User: My target is a DUF1574 family protein from Parabacteroides goldsteinii, and my binder is an antibody Fv.

Target sequence: LETCHRNMIRRWVLSLHKIIQFCEDKQIQLILVTTPTWHSYYEHLDKHQLDQLLSTAKELDNNHENVFYFNFLKDDRFNDNDFKDGDHLSEDGAEKFTKILKDSIKHKLDIEL

Starting design: VH: EVQLVESGGGLVQPGGSLRLSCAASGFDISSSEMHWVRQAPGKGLEWVASIYPSSGYKYYADSVKGRFTISADTSKNTAYLQMNSLRAEDTAVYYCAREDLYPPIGDAMDYWGQGTLVTVSS VL: DIQMTQSPSSLSASVGDRVTITCRASQSKGNNVAWYQQKPGKAPKLLIYSASLLQSGVPSRFSGSRSGTDFTLTISSLQPEDFATYYCQQNLGNRVTFGQGTKVEIK

Predicted structure:
Amino acid sequence: LETCHRNMIRRWVLSLHKIIQFCEDKQIQLILVTTPTWHSYYEHLDKHQLDQLLSTAKELDNNHENVFYFNFLKDDRFNDNDFKDGDHLSEDGAEKFTKILKDSIKHKLDIEL
Amino acid sequence: EVQLVESGGGLVQPGGSLRLSCAASGFDISSSEMHWVRQAPGKGLEWVASIYPSSGYKYYADSVKGRFTISADTSKNTAYLQMNSLRAEDTAVYYCAREDLYPPIGDAMDYWGQGTLVTVSS
Amino acid sequence: DIQMTQSPSSLSASVGDRVTITCRASQSKGNNVAWYQQKPGKAPKLLIYSASLLQSGVPSRFSGSRSGTDFTLTISSLQPEDFATYYCQQNLGNRVTFGQGTKVEIK
């Protein structure tokens, strides 16, 4: 997932807070995404760690004007045919997700893509 | 079915303390952000405090900072509001509400409790 | 300070009328505004989230829109059960801010 496209790709070792600060300083919008997975996969994840990760990402959205978090983990618009395995989208699923993600970004950020 | 049930309200003198509880059922509060919102008689809604129970991150309205403490006990699936140094202007119905982390509902309180009345009066 | 200035504070309308309520945010972050309905003695009920998305189970006569920092709730054809108080809400910067409310009364 791309978290801060141009400059963040080149700074692999930055902590998430450093990445956020860098994007703020450069006036870059940072988009954090939790991709969809099938229920058999996410039902076996460590729930405590997952809940902490998701709540932290949401808190970062809340506290930073340039951070937007999109959580698709349990999104019921995705079904069996959208996955090639529990944590990977099929080709058709990836196309569907890309449309949904694009529409979500356009709506939440109130922009044209 | 999602339910939130507030309790612990009552009559208290200025300077006193109360602890409110918000017992949740039908969902896990660790998968949510939990809010306390109050409404004085005949007035509008006023946000009080919020917590992310899983990470422990908390934030408060300026009017209550230093006097109120929000907390959560995930093993009891319950959020709490400890209210100290109560003042007459704290008189209100106190609601708890949830904001789900999982569905793509953004920045909205989709379920509310029935409220519990706190009256601060001499 | 983040403020939500809601207008009007009250209005009188008849069944069938089109009703429009506006909130102006002093600051906003995308479409992070929700709308709630509250009837006397009851908890608020979510109507609209993300400025324009309809909550499940809410009738389609309710809609929301945004223009800049102005957010609007519209009821296209007012029904008897819609006489209530309406609130906007924004979550931004470690603050949750409600508008002061709009009471919709029978004319």

How does this design sit on the target?

Reply: All structures and binding outcomes here are computed, with no experiment behind them. Numbering runs sequentially along each chain, not by an antibody scheme.

The heavy-chain loops follow a helical stretch of the target. In CDR-H1, Asp28 forms a salt bridge with target Lys47, while Ser30 and Ser31 hydrogen-bond to target Lys47 and Asp51. CDR-H2 lies along target Asp51 to Glu59. In CDR-H3, Tyr102 rests against target Leu54, Leu73 and Lys74, and Glu99 and Asp107 pair with target Lys58.

Light-chain Lys29 reaches target Asp61 and the nearby backbone, light-chain Asn31 bonds to the backbone of target His107 and Lys108, and light-chain Arg66 pairs with target Asp110. Each step is compared with the template, meaning the best design so far.

User: Heavy-chain Tyr59 only grazes target Asn62. How would you describe the impact of Y59L on binding?

Reply: Negative, most likely, so the starting design remains the template. In the prediction, leucine finds no lasting contact. Heavy-chain Ser55 gains a hydrogen bond to target Glu59, but light-chain Gly93 loses its backbone bond with target Asn62. The ring may help position neighbouring loops.

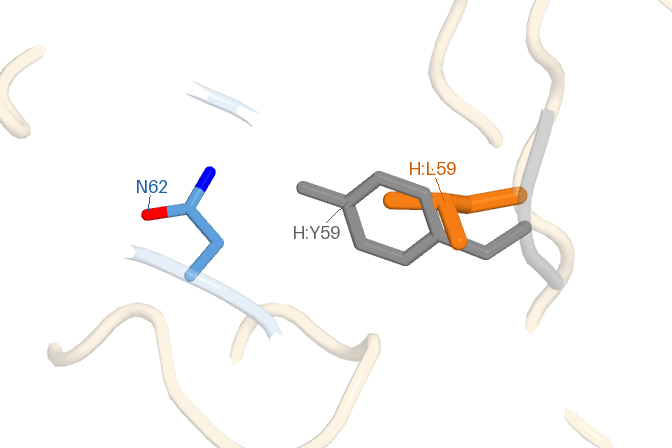
Heavy-chain Y59L near target Asn62, with the old side chain gray, the new one orange and target residues blue. Dashes in these pictures mark polar contacts in a single prediction; the text counts only contacts that most of the models share.

User: Heavy-chain Asp28 pairs with target Lys47 but sits near the like charge of target Asp51. Does D28Y help or hurt?

Reply: Neither, by the prediction, and the template stays. Tyrosine still leans on target Lys47. Losing an attraction and a repulsion together plausibly evens out.

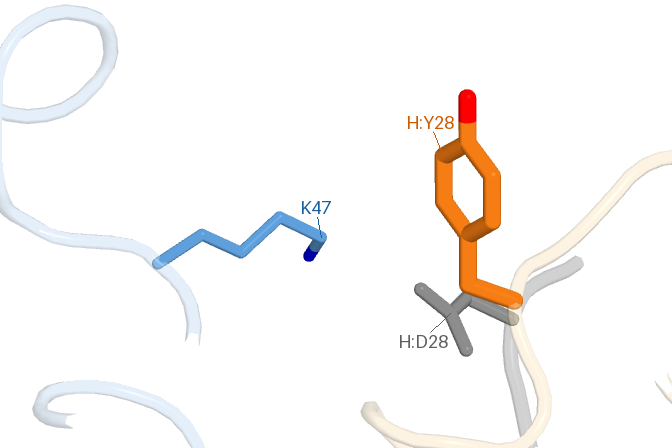
Heavy-chain D28Y beside target Lys47.

User: Heavy-chain Glu33 has no stable contact with the target. Rate E33R as positive, negative, or null for affinity.

Reply: Positive, the prediction says, and Arg33 joins the template. The local contacts don't explain it: arginine sits near the like charge of target Lys58, which loses its salt bridge to heavy-chain Glu99. The benefit may lie farther away, where light-chain Asn31 engages target His107 and Lys108 more closely, although light-chain Ser50 loses its bond to that histidine.

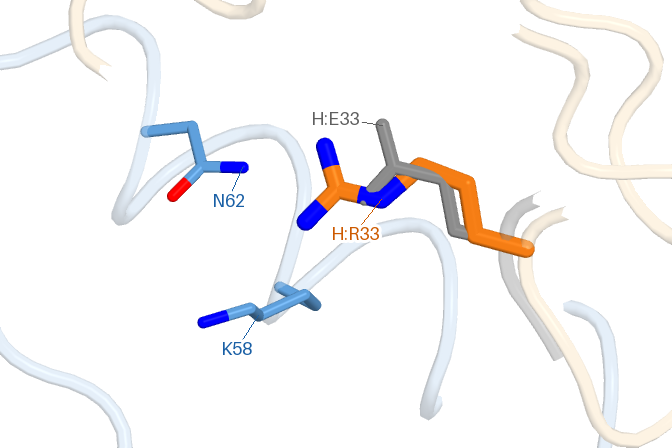
Heavy-chain E33R with target Lys58 and Asn62.

User: Heavy-chain Ser54 nestles against target Asp51 and Gln52, hydrogen-bonding to the former's backbone and to target Ser55. Rank S54L against the template: which binds more strongly?

Reply: The template is predicted to bind far more strongly, so serine stays. Leucine touches target His48 and Asp51, but its side chain cannot hydrogen-bond. Heavy-chain Ser30 also loses its bonds to target Lys47 and Asp51, and heavy-chain Ser31 its bond to that lysine. The added bulk probably disrupts a close-fitting polar network.

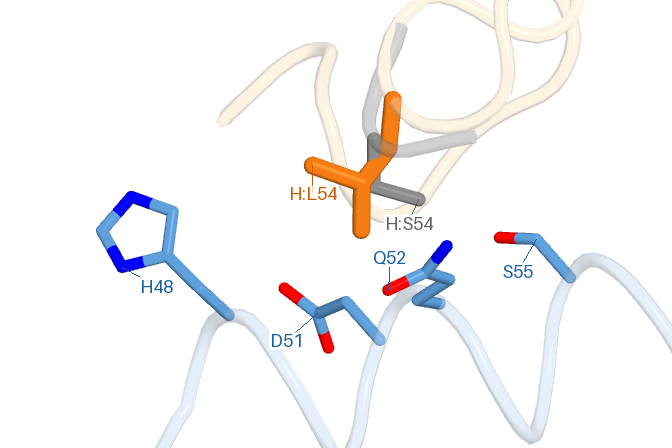
Heavy-chain S54L among target His48, Asp51, Gln52 and Ser55.

User: Heavy-chain Asp107 makes a salt bridge with target Lys58 and a hydrogen bond to target Asn62. How would you describe the impact of D107M?

Reply: Negligible in the prediction, and the swap is not kept. Methionine holds no steady contact. Heavy-chain Pro104 gains contacts with target Asn71, Phe72 and Asp75, while heavy-chain Leu101 loses its bond to target Asn71 and light-chain Asn31 loses contacts with target His107. Gains and losses seem to balance.

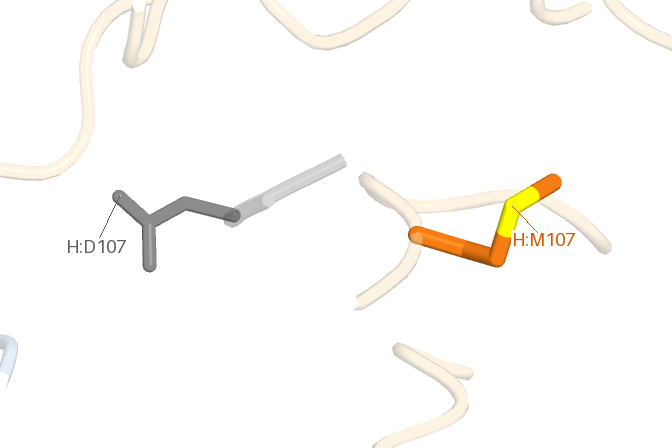
Heavy-chain D107M, with the old binder laid onto the new pose and no target residue close enough to draw.

User: Heavy-chain Tyr102 lies against target Leu50, Leu54, Leu73 and Lys74 and hydrogen-bonds to target Asp51. Does Y102K help or hurt?

Reply: It hurts predicted binding, so the template keeps tyrosine. Lysine merely brushes target Asn71 and Lys74, and heavy-chain Ser30 loses its bond to target Lys47. This leucine-lined patch likely suits a broad ring with a polar tip better than a flexible, charged chain.

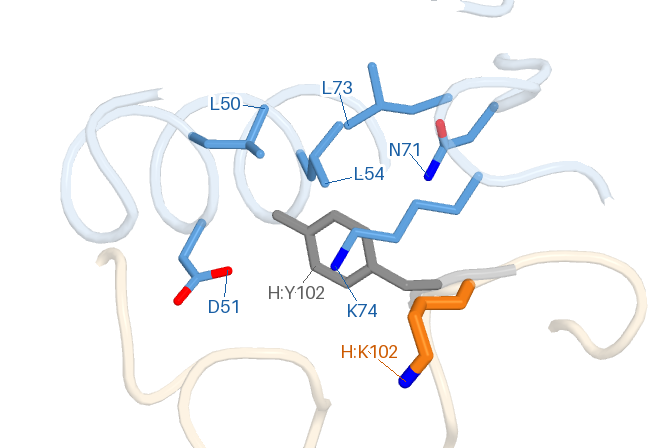
Heavy-chain Y102K with target Leu50, Asp51, Leu54, Asn71, Leu73 and Lys74.

User: Light-chain Gly30 makes only glancing contact with target Phe68 and Lys108. Is G30V positive, negative, or null for affinity?

Reply: Strongly negative, as modelled, and the swap is dropped. Valine finds no stable partner, and light-chain Asn31 and Ser52 lose hydrogen bonds to target His107. New heavy-chain contacts, Glu99 with target Lys58 and Pro103 with target Phe72, do not compensate. Glycine may permit a loop shape that branched valine resists.

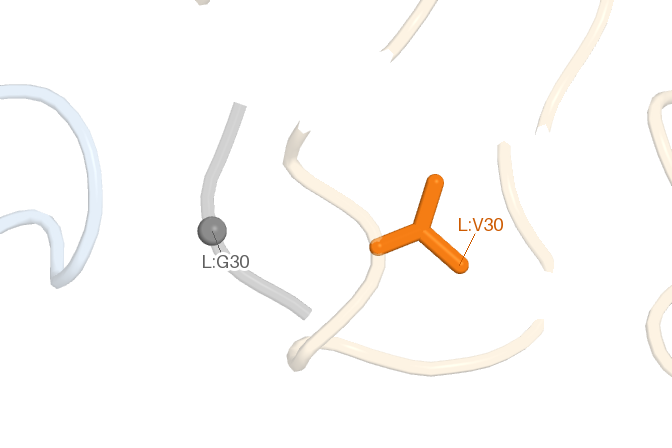
Light-chain G30V, with the old binder overlaid on the new pose and no target residue near enough to show.

User: Heavy-chain Ser30 hydrogen-bonds to target Lys47 and Asp51. Which binds more strongly, S30I or the template?

Reply: The template, by a wide predicted margin, so it stands. Isoleucine rests against target His48 and Asp51 without either bond. Target His107 also loses hydrogen bonds from light-chain Asn31 and Ser52, while gaining one from light-chain Ser50. As at heavy-chain position 54, the surface around target Asp51 seems to prefer a small hydroxyl to hydrocarbon bulk.

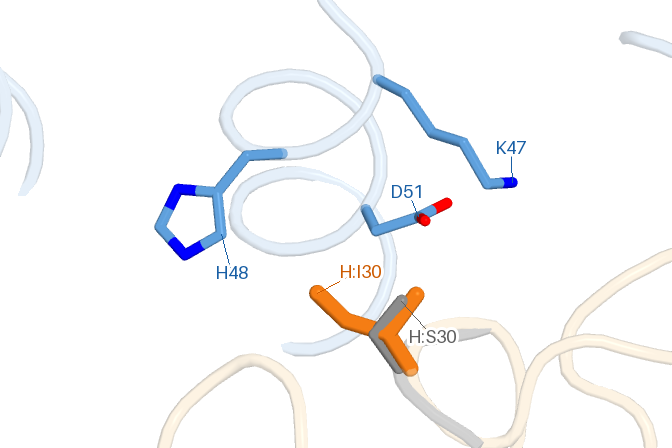
Heavy-chain S30I beside target Lys47, His48 and Asp51.

User: Heavy-chain Pro104 sits against target Asn71. How would you describe the impact of P104V?

Reply: Positive for computed binding, and Val104 enters the template alongside Arg33. Valine meets target Phe70, Phe72 and Asp75, and heavy-chain Ile105 settles against target Ser104 and His107. That histidine trades contacts with light-chain Asn31 for a bond to light-chain Ser50, and heavy-chain Leu101 loses its bond to target Asn71. Removing proline's constraint may let the loop bring nonpolar side chains onto the aromatic patch.

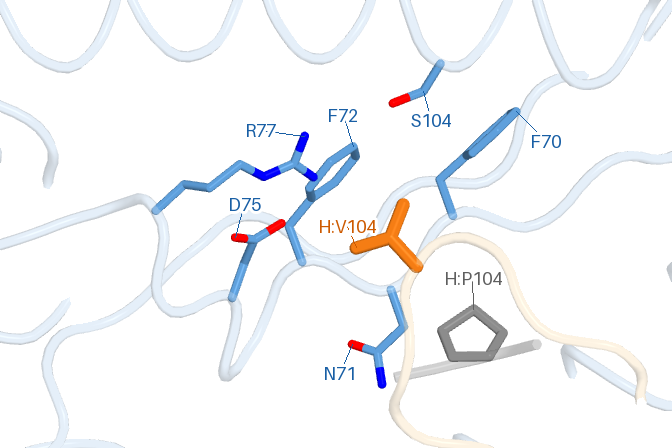
Heavy-chain P104V near target Phe70, Asn71, Phe72 and Asp75, with the old binder laid onto the new pose.

User: Heavy-chain Tyr52 covers target Ser55 and Glu59 and hydrogen-bonds to target Asn62. Does Y52V help or hurt?

Reply: It is predicted to hurt badly, and the template is unchanged. Valine hardly reaches target Ser55 and Glu59. Other contacts go too: heavy-chain Ser54 with target Gln52, heavy-chain Asp107 with target Lys108, and light-chain Asn94 with the backbone of target Glu59. Valine is probably too short to support this part of the interface.

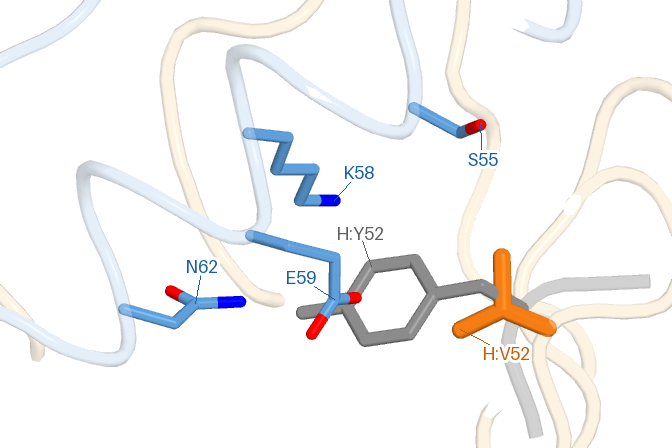
Heavy-chain Y52V facing target Ser55, Lys58, Glu59 and Asn62.

User: Heavy-chain Gly106 has no lasting target contact. Rate G106S as positive, negative, or null for affinity.

Reply: Null is the expectation, so glycine stays. Serine just skims target Lys58, and heavy-chain Ile105 slips off target Ser104. There seems to be room for a small side chain, but little for it to do.

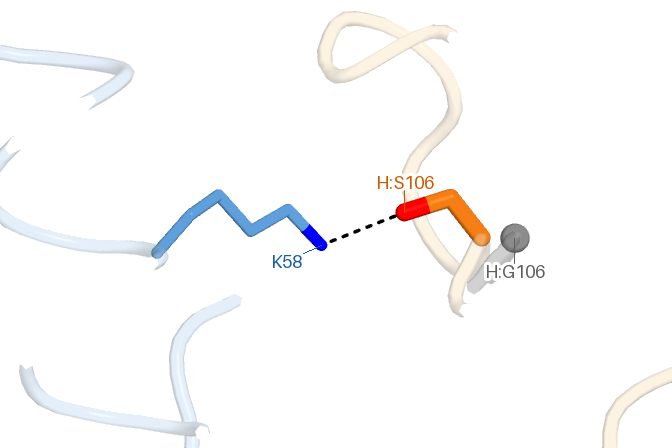
Heavy-chain G106S near target Lys58.

User: Heavy-chain Tyr57 leans on target Glu59. Rank Y57H against the template: which binds more strongly?

Reply: Neither; their predictions look equivalent, and the swap is not carried forward. Histidine keeps the contact and adds a hydrogen bond to target Glu59, as does heavy-chain Ser55. Among other shifts, heavy-chain Tyr59 stops resting on that glutamate and heavy-chain Val104 leaves target Phe70. The contacts appear redistributed with no net gain.

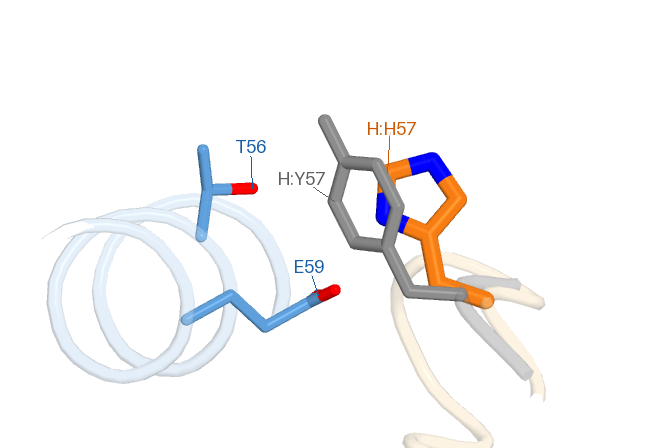
Heavy-chain Y57H with target Thr56 and Glu59.

User: Light-chain Asn32 makes no consistent contact with the target. How would you describe the impact of N32Y?

Reply: Positive, according to the prediction, so Tyr32 joins the template. It hydrogen-bonds to target Asp61 and lies against that residue and target Phe68 and Lys108. Heavy-chain Arg33 replaces heavy-chain Tyr52 in bonding to target Asn62, and heavy-chain Ile105 loses touch with target Ser104. The ring likely fills a gap that asparagine cannot span.

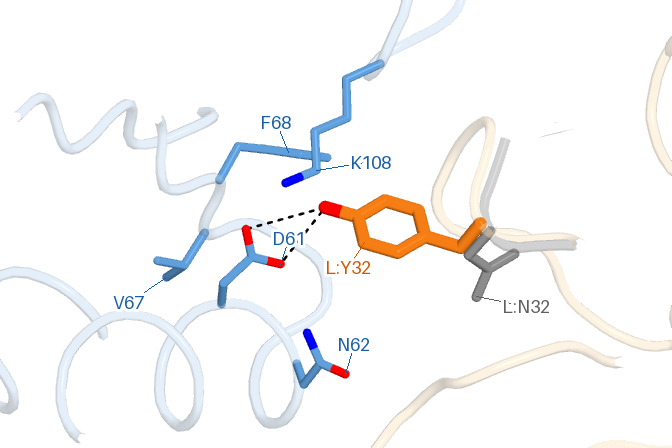
Light-chain N32Y among target Asp61, Asn62, Val67, Phe68 and Lys108.

User: Light-chain Gly93 shares a backbone-to-backbone hydrogen bond with target Asn62. Does G93K help or hurt?

Reply: It hurts modelled binding, so glycine is retained. Lysine does gain a salt bridge with target Asp61 and bonds to the backbone of target Asp61, His64 and Val67, and CDR-H1 adds contacts. However, heavy-chain Arg33, Tyr59 and Leu101 lose contacts with target Asn62, Glu59 and Leu54, respectively. Light-chain Lys29 occupies the same site in the template, so a second lysine may compete for it and shift the binder.

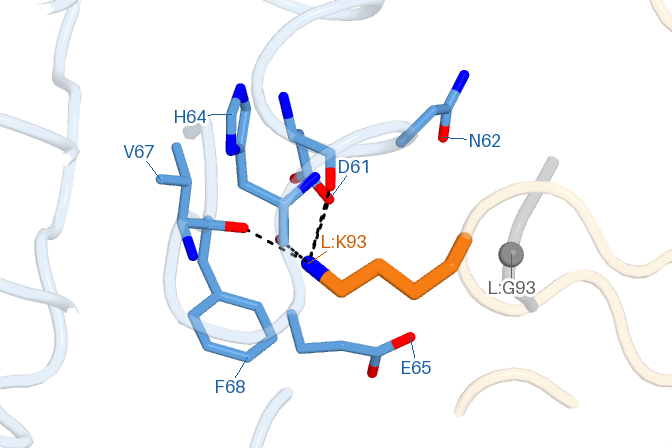
Light-chain G93K with target Asp61, Asn62, His64, Glu65, Val67 and Phe68, the old binder overlaid on the new pose.

User: Which design comes out best overall?

Reply: The one carrying heavy-chain E33R and P104V with light-chain N32Y, which is predicted to bind far better than the start.

Final design: VH: EVQLVESGGGLVQPGGSLRLSCAASGFDISSSRMHWVRQAPGKGLEWVASIYPSSGYKYYADSVKGRFTISADTSKNTAYLQMNSLRAEDTAVYYCAREDLYPVIGDAMDYWGQGTLVTVSS VL: DIQMTQSPSSLSASVGDRVTITCRASQSKGNYVAWYQQKPGKAPKLLIYSASLLQSGVPSRFSGSRSGTDFTLTISSLQPEDFATYYCQQNLGNRVTFGQGTKVEIK

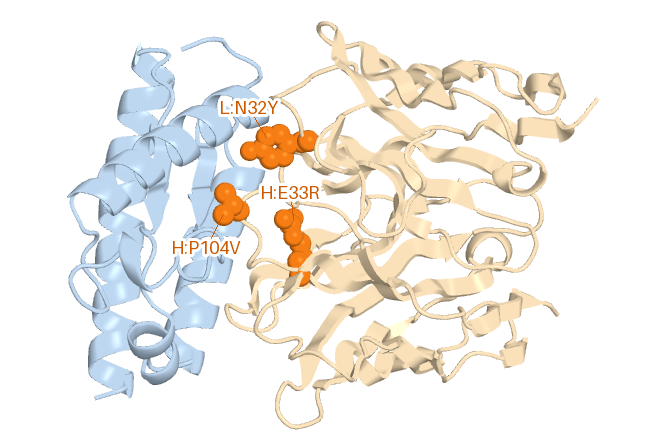
The whole final complex, with the target pale blue, the binder pale orange and side chains that differ from the start as orange spheres.

User: What does this target want from a binder?

Reply: The predictions favor small hydrogen-bonding side chains at heavy-chain positions 30 and 54, facing the area around target Asp51. They favor tyrosine at heavy-chain 52 along the helix, at heavy-chain 102 by target Leu54, and at light-chain 32 between target Asp61, Phe68 and Lys108. Valine at heavy-chain 104 suits target Phe70 and Phe72, and arginine is preferred to glutamate at heavy-chain 33, for less clear reasons. Heavy-chain 28, 57, 106 and 107 tolerate the swaps tried without benefit.

The predictions argue against putting hydrophobic bulk in place of those serines, giving up the rings at heavy-chain 52, 59 and 102, or replacing light-chain Gly30 and Gly93 with larger residues such as valine or lysine.